The target is the sulfurtransferase complex subunit TusB from Gammaproteobacteria.

Target sequence: MGALHIVSRGGFAPSSLATCLRFLHPGDVLLLVDAAVEAAVHGSPGARQLAALPAGVTVRVLVSSLLEAGSAGRRLIKGAEFVDFDGFVDLADACTTSVSWG

Starting nanobody, numbered sequentially along the chain: EVQLQASGGGFVQPGGSLRLSCAASGSTSGVYLIGWFRQAPGKEREFVSAISLSSSGTSYYADSVKGRFTISRDNSKNTVYLQMNSLRAEDTATYYCAPFRVGGGASYYDYWGQGTQVTVSS

Co-folded model of the target and the binder:
């Protein structure tokens, strides 16, 4: 029931992901879309940023973005789960607010 | 738990066509999409195509196969098909189908079952 944080850019410091991480609270959902989905790939540079993720934050990755980025089929970091577009809509409805980063 | 079985591979000349089948058994509850992947010897597995199991039925294609391959679904047979036209030598690979499911991610590719071999001889 926390806030939905939508990150759409990967990137360089200071990155949208790095900025977003400073505002996360337990119960929030981090949704990775577009270029940001690479941060969910095990061993990627962005995955190291997610090591600072607060306990109780849920990570979701938009499958269509993984497919478009060519990262589908690669191992994801522990705890990251797929959502499709309908699942994204469900998250937006269930969360108290939404914040876009990037 | 869903189980997927890929079939329909074979030998084909360049420019030819094949149709692969991915038959689903068990429950598809919690499965977002069924996807096709391929792997040639010595190469990483790569995405080929996927189709959403939602009412939208949205289809996805890797750039290398757009315009040549078509993914479709027959709900009455619980089967996803990959129609491959205008085949090229670089399409030679073992083809696998796999689910994108709720709770998937970290262990997504741990179990893909057996694939079906497609060989395009030049």
């Amino acid at each position: 029931m926390g806030a939905l944080h939508i990150v759409s850019r990967g990137g360089f410091a200071p990155s949208s992901l790095a900025t977003c991480l400073r505002f996360l609270h337990p119960g929030d959902v981090l949704l990775l879309v577009d270029a940001a989905v690479e941060a969910a790939v095990h061993g990627s540079p962005g995955a190291r940023q997610l090591a600072a993720l607060p306990a109780g934050v849920t990570v979701r990755v938009l499958v269509s973005s993984l497919l478009e980025a060519g990262s589908a089929g690669r191992r994801l970091i522990k705890g990251a789960e797929f959502v499709d577009f309908d699942g994204f809509v469900d998250l937006a409805d269930a969360c108290t607010t939404s914040v876009s980063w990037g | 738990e869903v189980q997927l079985q890929a079939s329909g591979g074979g030998f084909v000349q360049p420019g030819g066509s094949l149709r692969l089948s991915c038959a689903a058994s068990g429950s598809t509850s919690g499965v977002y999409l069924i996807g096709w992947f391929r792997q040639a010897p010595g190469k990483e597995r790569e995405f080929v195509s996927a189709i959403s199991l939602s009412s939208s039925g949205t289809s996805y294609y890797a750039d290398s196969v757009k315009g040549r391959f078509t993914i479709s679904r027959d709900n009455s047979k619980n089967t996803v098909y990959l129609q491959m036209n205008s085949l090229r030598a670089e399409d030679t690979a073992t083809y696998y189908c796999a689910p994108f499911r709720v709770g998937g991610g970290a262990s997504y590719y741990d179990y893909w079952g057996q694939g079906t071999q497609v060989t395009v001889s030049s």

The structures and outcomes that follow are predictions from a structural model, plausible but never measured.

What happens when the nanobody takes F100V and Y109Q, both in CDR3? The candidate ranks worse than the starting design, which remains the baseline. In that design, F100 rests against the target's V63, L67, A72 and F82, while Y109 lies along target R74 and R75. With both rings gone, the model finds no reliable placement for the binder. Lost packing is a plausible cause, but either change could be responsible.

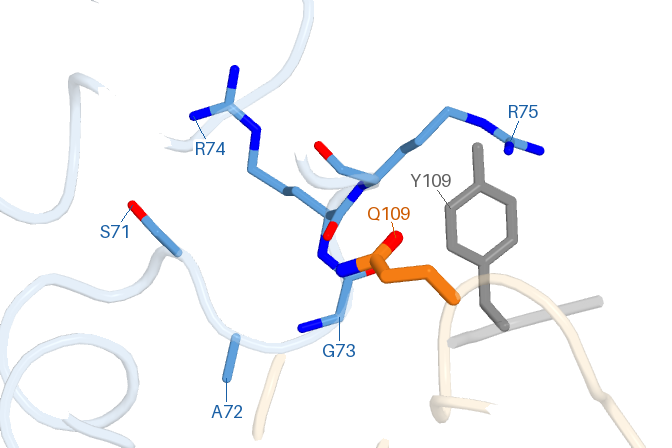
Y109Q near target G73, R74 and R75, overlaid on the earlier pose, with the old side chain gray, the new one orange and target residues blue. Only one of the repeated predictions is pictured each time, with dashes for its possible hydrogen bonds; the description keeps to bonds found in a majority of the models.

How does CDR3 respond to F100Y with D110S? This pair is expected to hurt and is dropped. Tyrosine keeps the ring at 100 and adds a hydroxyl, while serine lacks the charge that lets binder D110 form a salt bridge with target R75. No dependable pose emerges to separate the two effects.

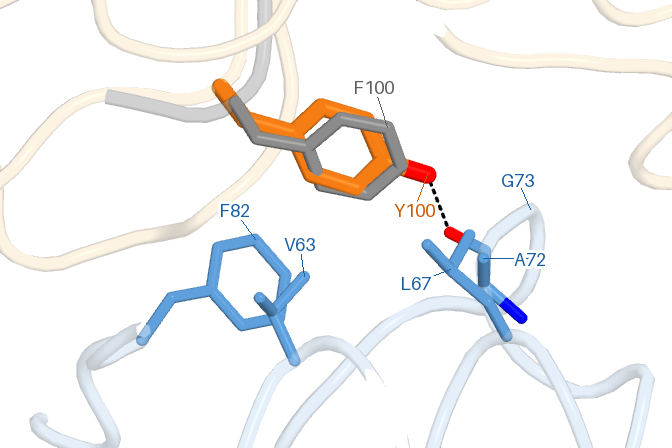
F100Y beside target V63, L67, A72 and F82.

What about A106D and Y108H in the same loop? Computed binding goes up, and the candidate becomes the baseline. Binder A106 only grazes the target stretch from R75 to A80, whereas D106 packs against K78 and makes hydrogen bonds involving backbone atoms with R75, G79 and A80. An acid plausibly suits this basic loop. Binder H108 keeps the tyrosine's contact with target F82 but loses G73, so the new contacts point toward D106, although it is not tested alone.

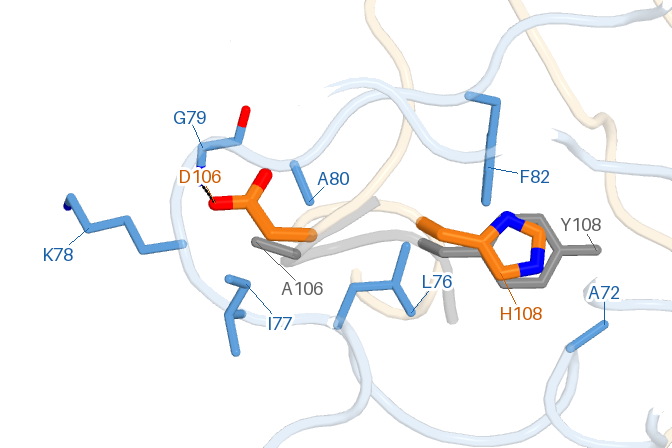
A106D and Y108H with target L76, K78, G79, A80 and F82.

What follows from A50Q in CDR2 and G105H in CDR3? The modelled interaction gets much weaker, and the baseline stands. Binder A50 sits against target L67, and G105 skims L76 and A80 to F82. The candidate has no trustworthy pose. Larger side chains may crowd these spots, and replacing glycine also restricts how the loop can bend.

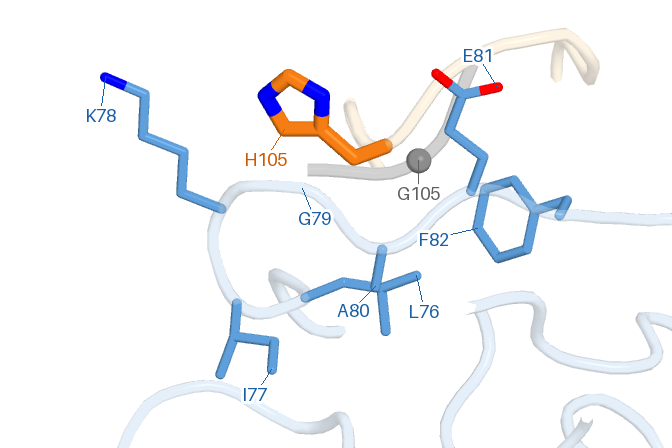
G105H near target L76, A80, E81 and F82.

How do the CDR3 changes F100Y and D106E fare? They rank far worse and are discarded. Glutamate preserves the charge of binder D106 but is a carbon longer, which may disturb its close fit to target R75 and K78 to A80. The model cannot place this candidate with confidence, so the tyrosine's part remains unclear.

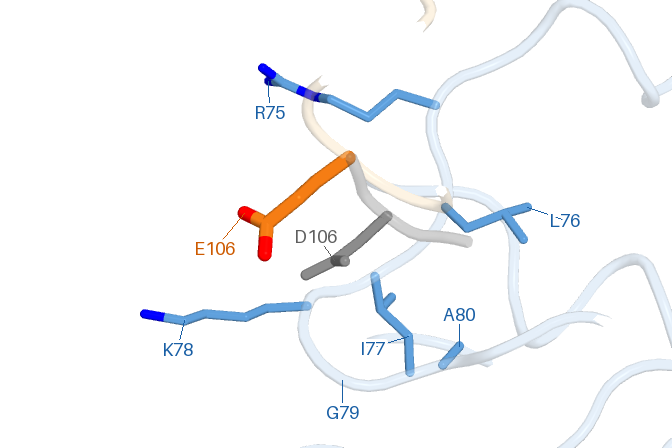
D106E beside the target loop from R75 to A80.

Do L33A in CDR1 and R101K and H108Y in CDR3 alter the ranking? The trio is predicted to stabilize the complex and is carried forward. Binder A33 gives up the leucine's packing on target V63 and L67, and neighboring Y32 picks up both while leaving V83, perhaps because it now has room. Binder V102 gains target D84, and D106 loses its hydrogen bond to R75. K101, like the arginine, only brushes target F82, and the restored Y108 has no consistent contact here. No single change can claim the gain.

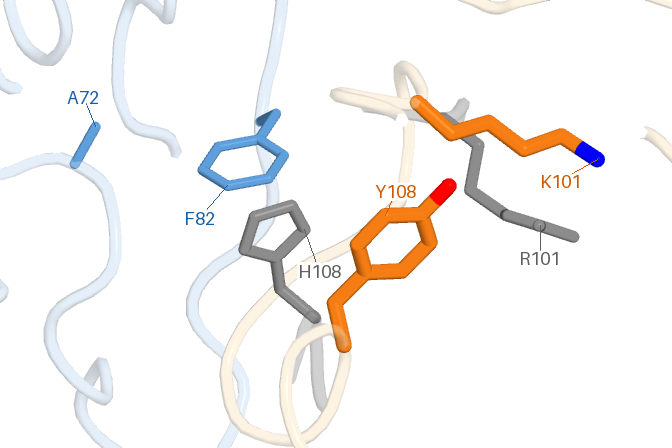
H108Y and R101K with target A72 and F82.

What if Y32L, A50L and V102K are made together, one in each CDR? Computed binding drops sharply, so none is kept. Binder Y32 spans target V63, S64, L67 and D84, but leucine contacts F82 and V83 instead. L50 still meets target L67, while K102 loses the valine's contact with D84 despite its complementary charge. Binder F100 also comes off L67, and a backbone hydrogen bond with target F82 gives way to one with A80. Together, these shifts suggest a looser hold on the target helix.

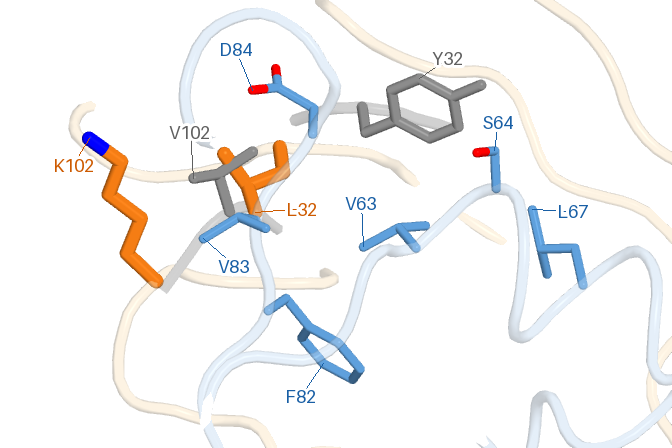
Y32L and V102K with target V63, S64, L67, F82 and D84.

Where do F100H, K101A and G103R take CDR3? They are expected to hurt badly, and the baseline is unchanged. Histidine is a smaller, more polar partner for the hydrophobic patch that binder F100 covers. K101 has little contact to lose, but arginine adds bulk where the backbone of G103 hydrogen-bonds to target F82. With no credible pose, these remain possible explanations only.

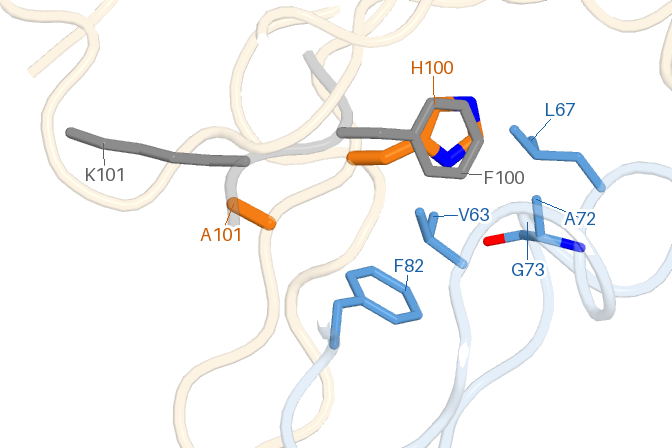
F100H and K101A near target V63, L67, A72 and F82.

What comes of Y32W in CDR1 with G104V and D110E in CDR3? The candidate ranks much worse and is set aside. Binder W32 reaches the same target residues as tyrosine, and V104 retains the backbone hydrogen bond with target F82. The visible loss is at 110, where glutamate fails to reproduce the aspartate's salt bridge with target R75. That hints that geometry matters as well as charge, though strain from the other changes is possible.

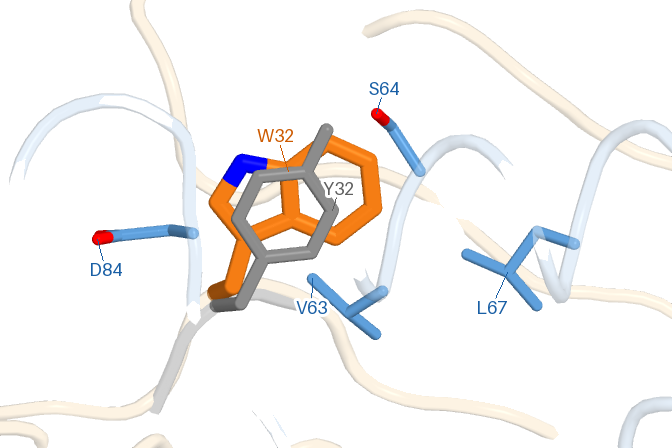
Y32W against target V63, S64, L67 and D84.

And G30N in CDR1 with G103D in CDR3? The modelled interaction gets stronger, giving a new baseline. Binder position 30 makes no lasting contact either way, and D103 only brushes target E81. Binder 103 and 104 lose their backbone hydrogen bonds with target F82, and Y109 leaves G73. In exchange, binder D106 gains a salt bridge with target R75 and a hydrogen bond to the L76 backbone. Any benefit therefore seems indirect, perhaps through a reshaped CDR3.

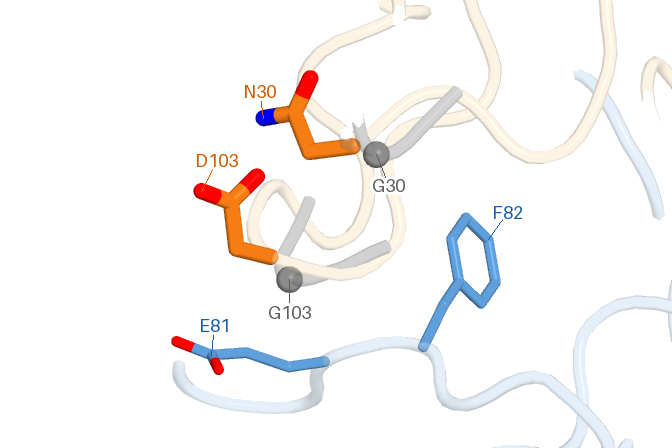
G103D and G30N, with target E81 and F82.

What is the effect of Y32F in CDR1 plus V102M and G105D in CDR3? They are predicted to destabilize the complex greatly and are not retained. The binder shifts on the target. F32 keeps target V63 and gains F82, but loses S64, L67 and D84. M102 loses both the D84 packing and the backbone hydrogen bond that valine makes with F82, while D105 scarcely reaches target K78. Binder F100 also slips off V63, and D106 loses its bond to L76, so the damage is too widespread to assign to one change.

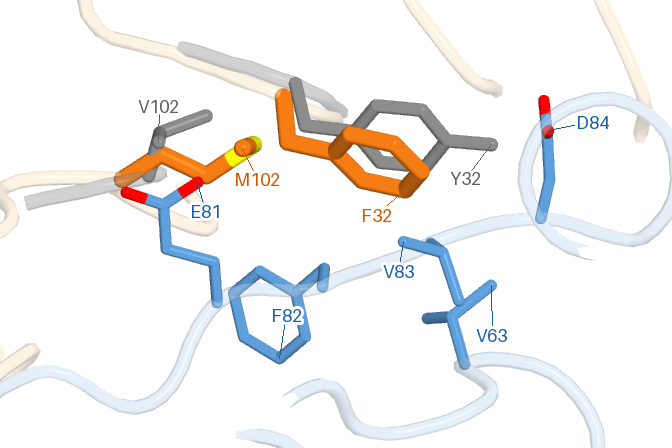
Y32F and V102M near target V63, F82 and D84, with the old binder overlaid on the new pose.

How does the CDR3 pair Y108L and D110E compare? Computed binding falls steeply, leaving the baseline in place. By now, binder Y108 packs on target G73 and F82 and hydrogen-bonds to the backbone of G73 and R74. Leucine has no hydroxyl and keeps only F82. E110 again misses the salt bridge with target R75, and binder D106 lets go of L76. The polar anchoring of CDR3 appears to unravel.

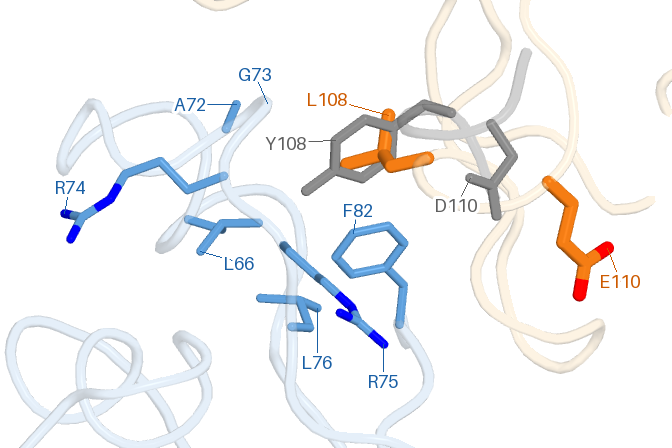
Y108L and D110E with target G73, R74, R75, L76 and F82.

What does S54D in CDR2 do alongside F100Y in CDR3? The combination is expected to help and becomes the baseline. Binder position 54 has no steady contact before or after. Y100 keeps the ring against target V63, L67 and F82, and now hydrogen-bonds to the backbone of A72. That bond is an appealing explanation, but F100Y also appears in two earlier candidates that rank worse. Its value may depend on the surrounding residues, and S54D could contribute indirectly.

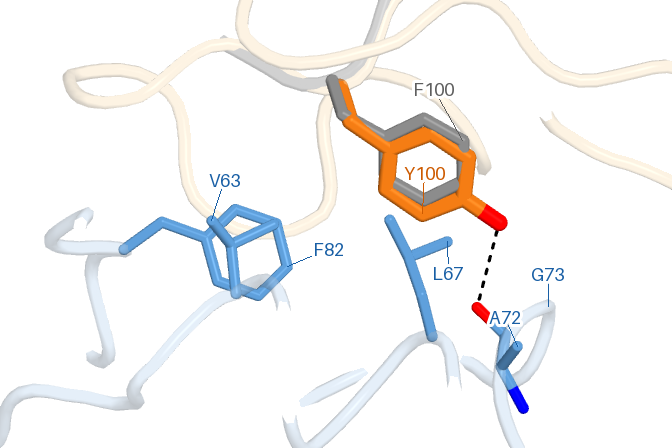
F100Y among target V63, L67, A72, G73 and F82.

What results from Y32H in CDR1 and D106F in CDR3? The modelled interaction weakens, and neither is adopted. The smaller H32 holds only target V63, giving up S64, L67 and D84. Binder F106 packs on target L76 and F82 but lacks the aspartate's R75 contact and its hydrogen bond to the L76 backbone. The new packing, including binder V102 on target V83, apparently does not compensate.

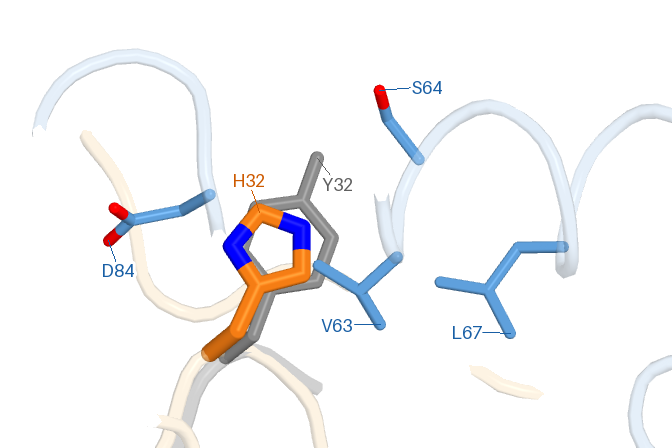
Y32H with target V63, S64, L67 and D84.

How do Y100R and V102I play out in CDR3? They rank far below the baseline, which stays. Arginine brings a positive charge to the ring's hydrophobic site, close to an already basic target loop. Isoleucine adds a carbon where binder V102 meets target D84. The arginine looks more disruptive, but no reliable pose is available to confirm that.

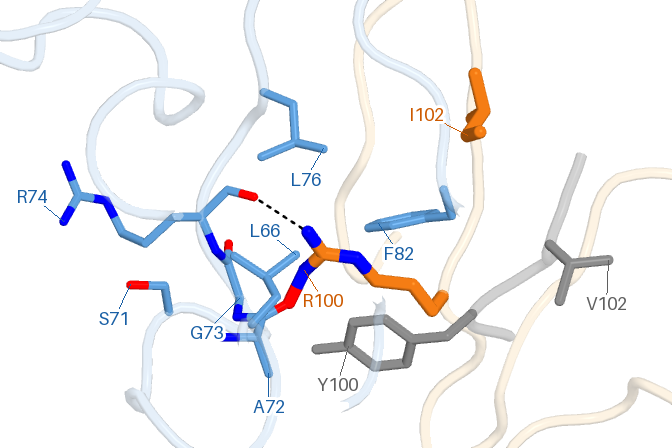
Y100R and V102I near target L66, A72, R74, L76 and F82.

What about A33V in CDR1 with V102H in CDR3? The pair is predicted to destabilize the complex severely and is dropped. Binder A33 lies just at the edge of target L67, and V102 rests on D84. Both replacements are bulkier and might displace their neighbors, although the model gives no convincing pose in which to check.

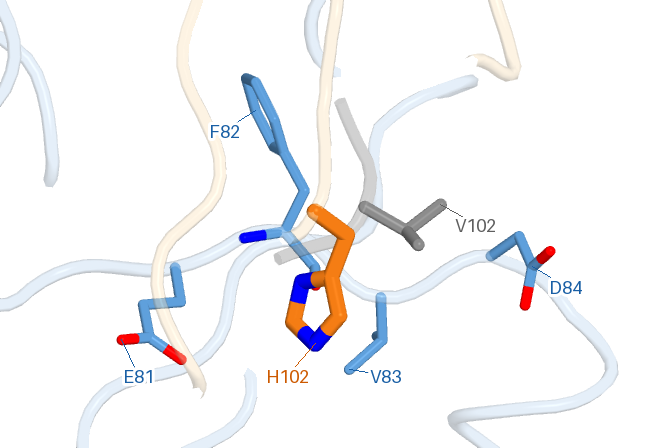
V102H near target E81 to D84, overlaid on the earlier pose.

What happens with S29A and A33L in CDR1 and S52T in CDR2? Computed binding goes far down, and the baseline is kept. Neither binder serine has a regular target contact, and the candidate cannot be placed with confidence. Leucine at 33 packs on target V63 and L67 in the starting design, so it is not inherently unsuitable, but it may now compete with binder Y32 for that space.

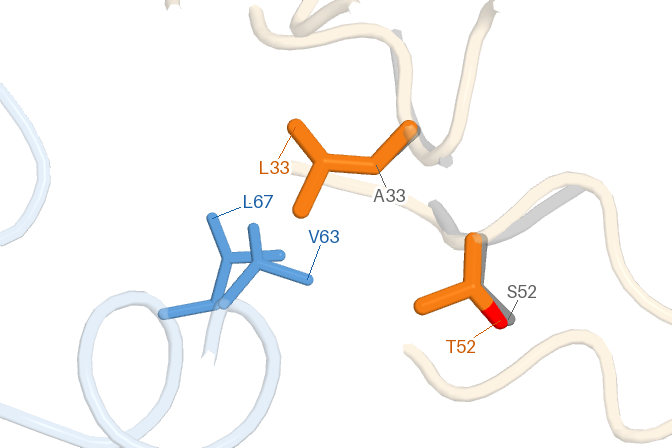
A33L and S52T near target V63 and L67, overlaid on the earlier pose.

The best design overall is the baseline reached with S54D and F100Y, which also carries G30N, L33A, R101K, G103D and A106D. It ranks far better than the start, and its predicted interface is confident.

Final sequence: EVQLQASGGGFVQPGGSLRLSCAASGSTSNVYAIGWFRQAPGKEREFVSAISLDSSGTSYYADSVKGRFTISRDNSKNTVYLQMNSLRAEDTATYYCAPYKVDGGDSYYDYWGQGTQVTVSS

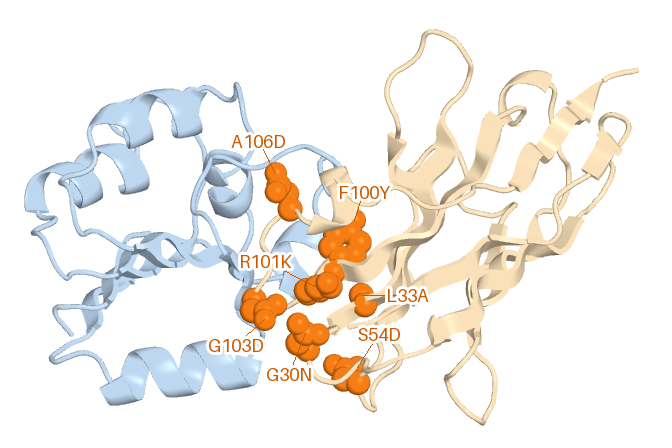
The whole final complex, with the target pale blue, the binder pale orange and side chains that differ from the start as orange spheres.

For this target, the predictions favor aromatic cover over the hydrophobic surface formed by V63, L67 and F82. Binder Y32 and Y100 supply it, helped by framework F47 and Y60 on target L67 and F37 on G73. Tyrosine suits binder positions 100 and 108 in this design, probably because it can both pack and hydrogen-bond to the exposed backbone of target A72 and R74. Along target R75 and L76, the predictions favor a short acid at binder 106, with Y109 lying against R75. Aspartate is also the safer choice at 110, although its salt bridge is not among the final contacts. Compact residues fit best nearby, with alanine at binder 33 and 50 and valine at 102.

The predictions argue against smaller side chains at binder 32, valine, histidine or arginine at 100, glutamate at 106 or 110, and added bulk at 50, 102 or 105. Every candidate combines changes, so these preferences are inferences that may depend on the rest of the binder.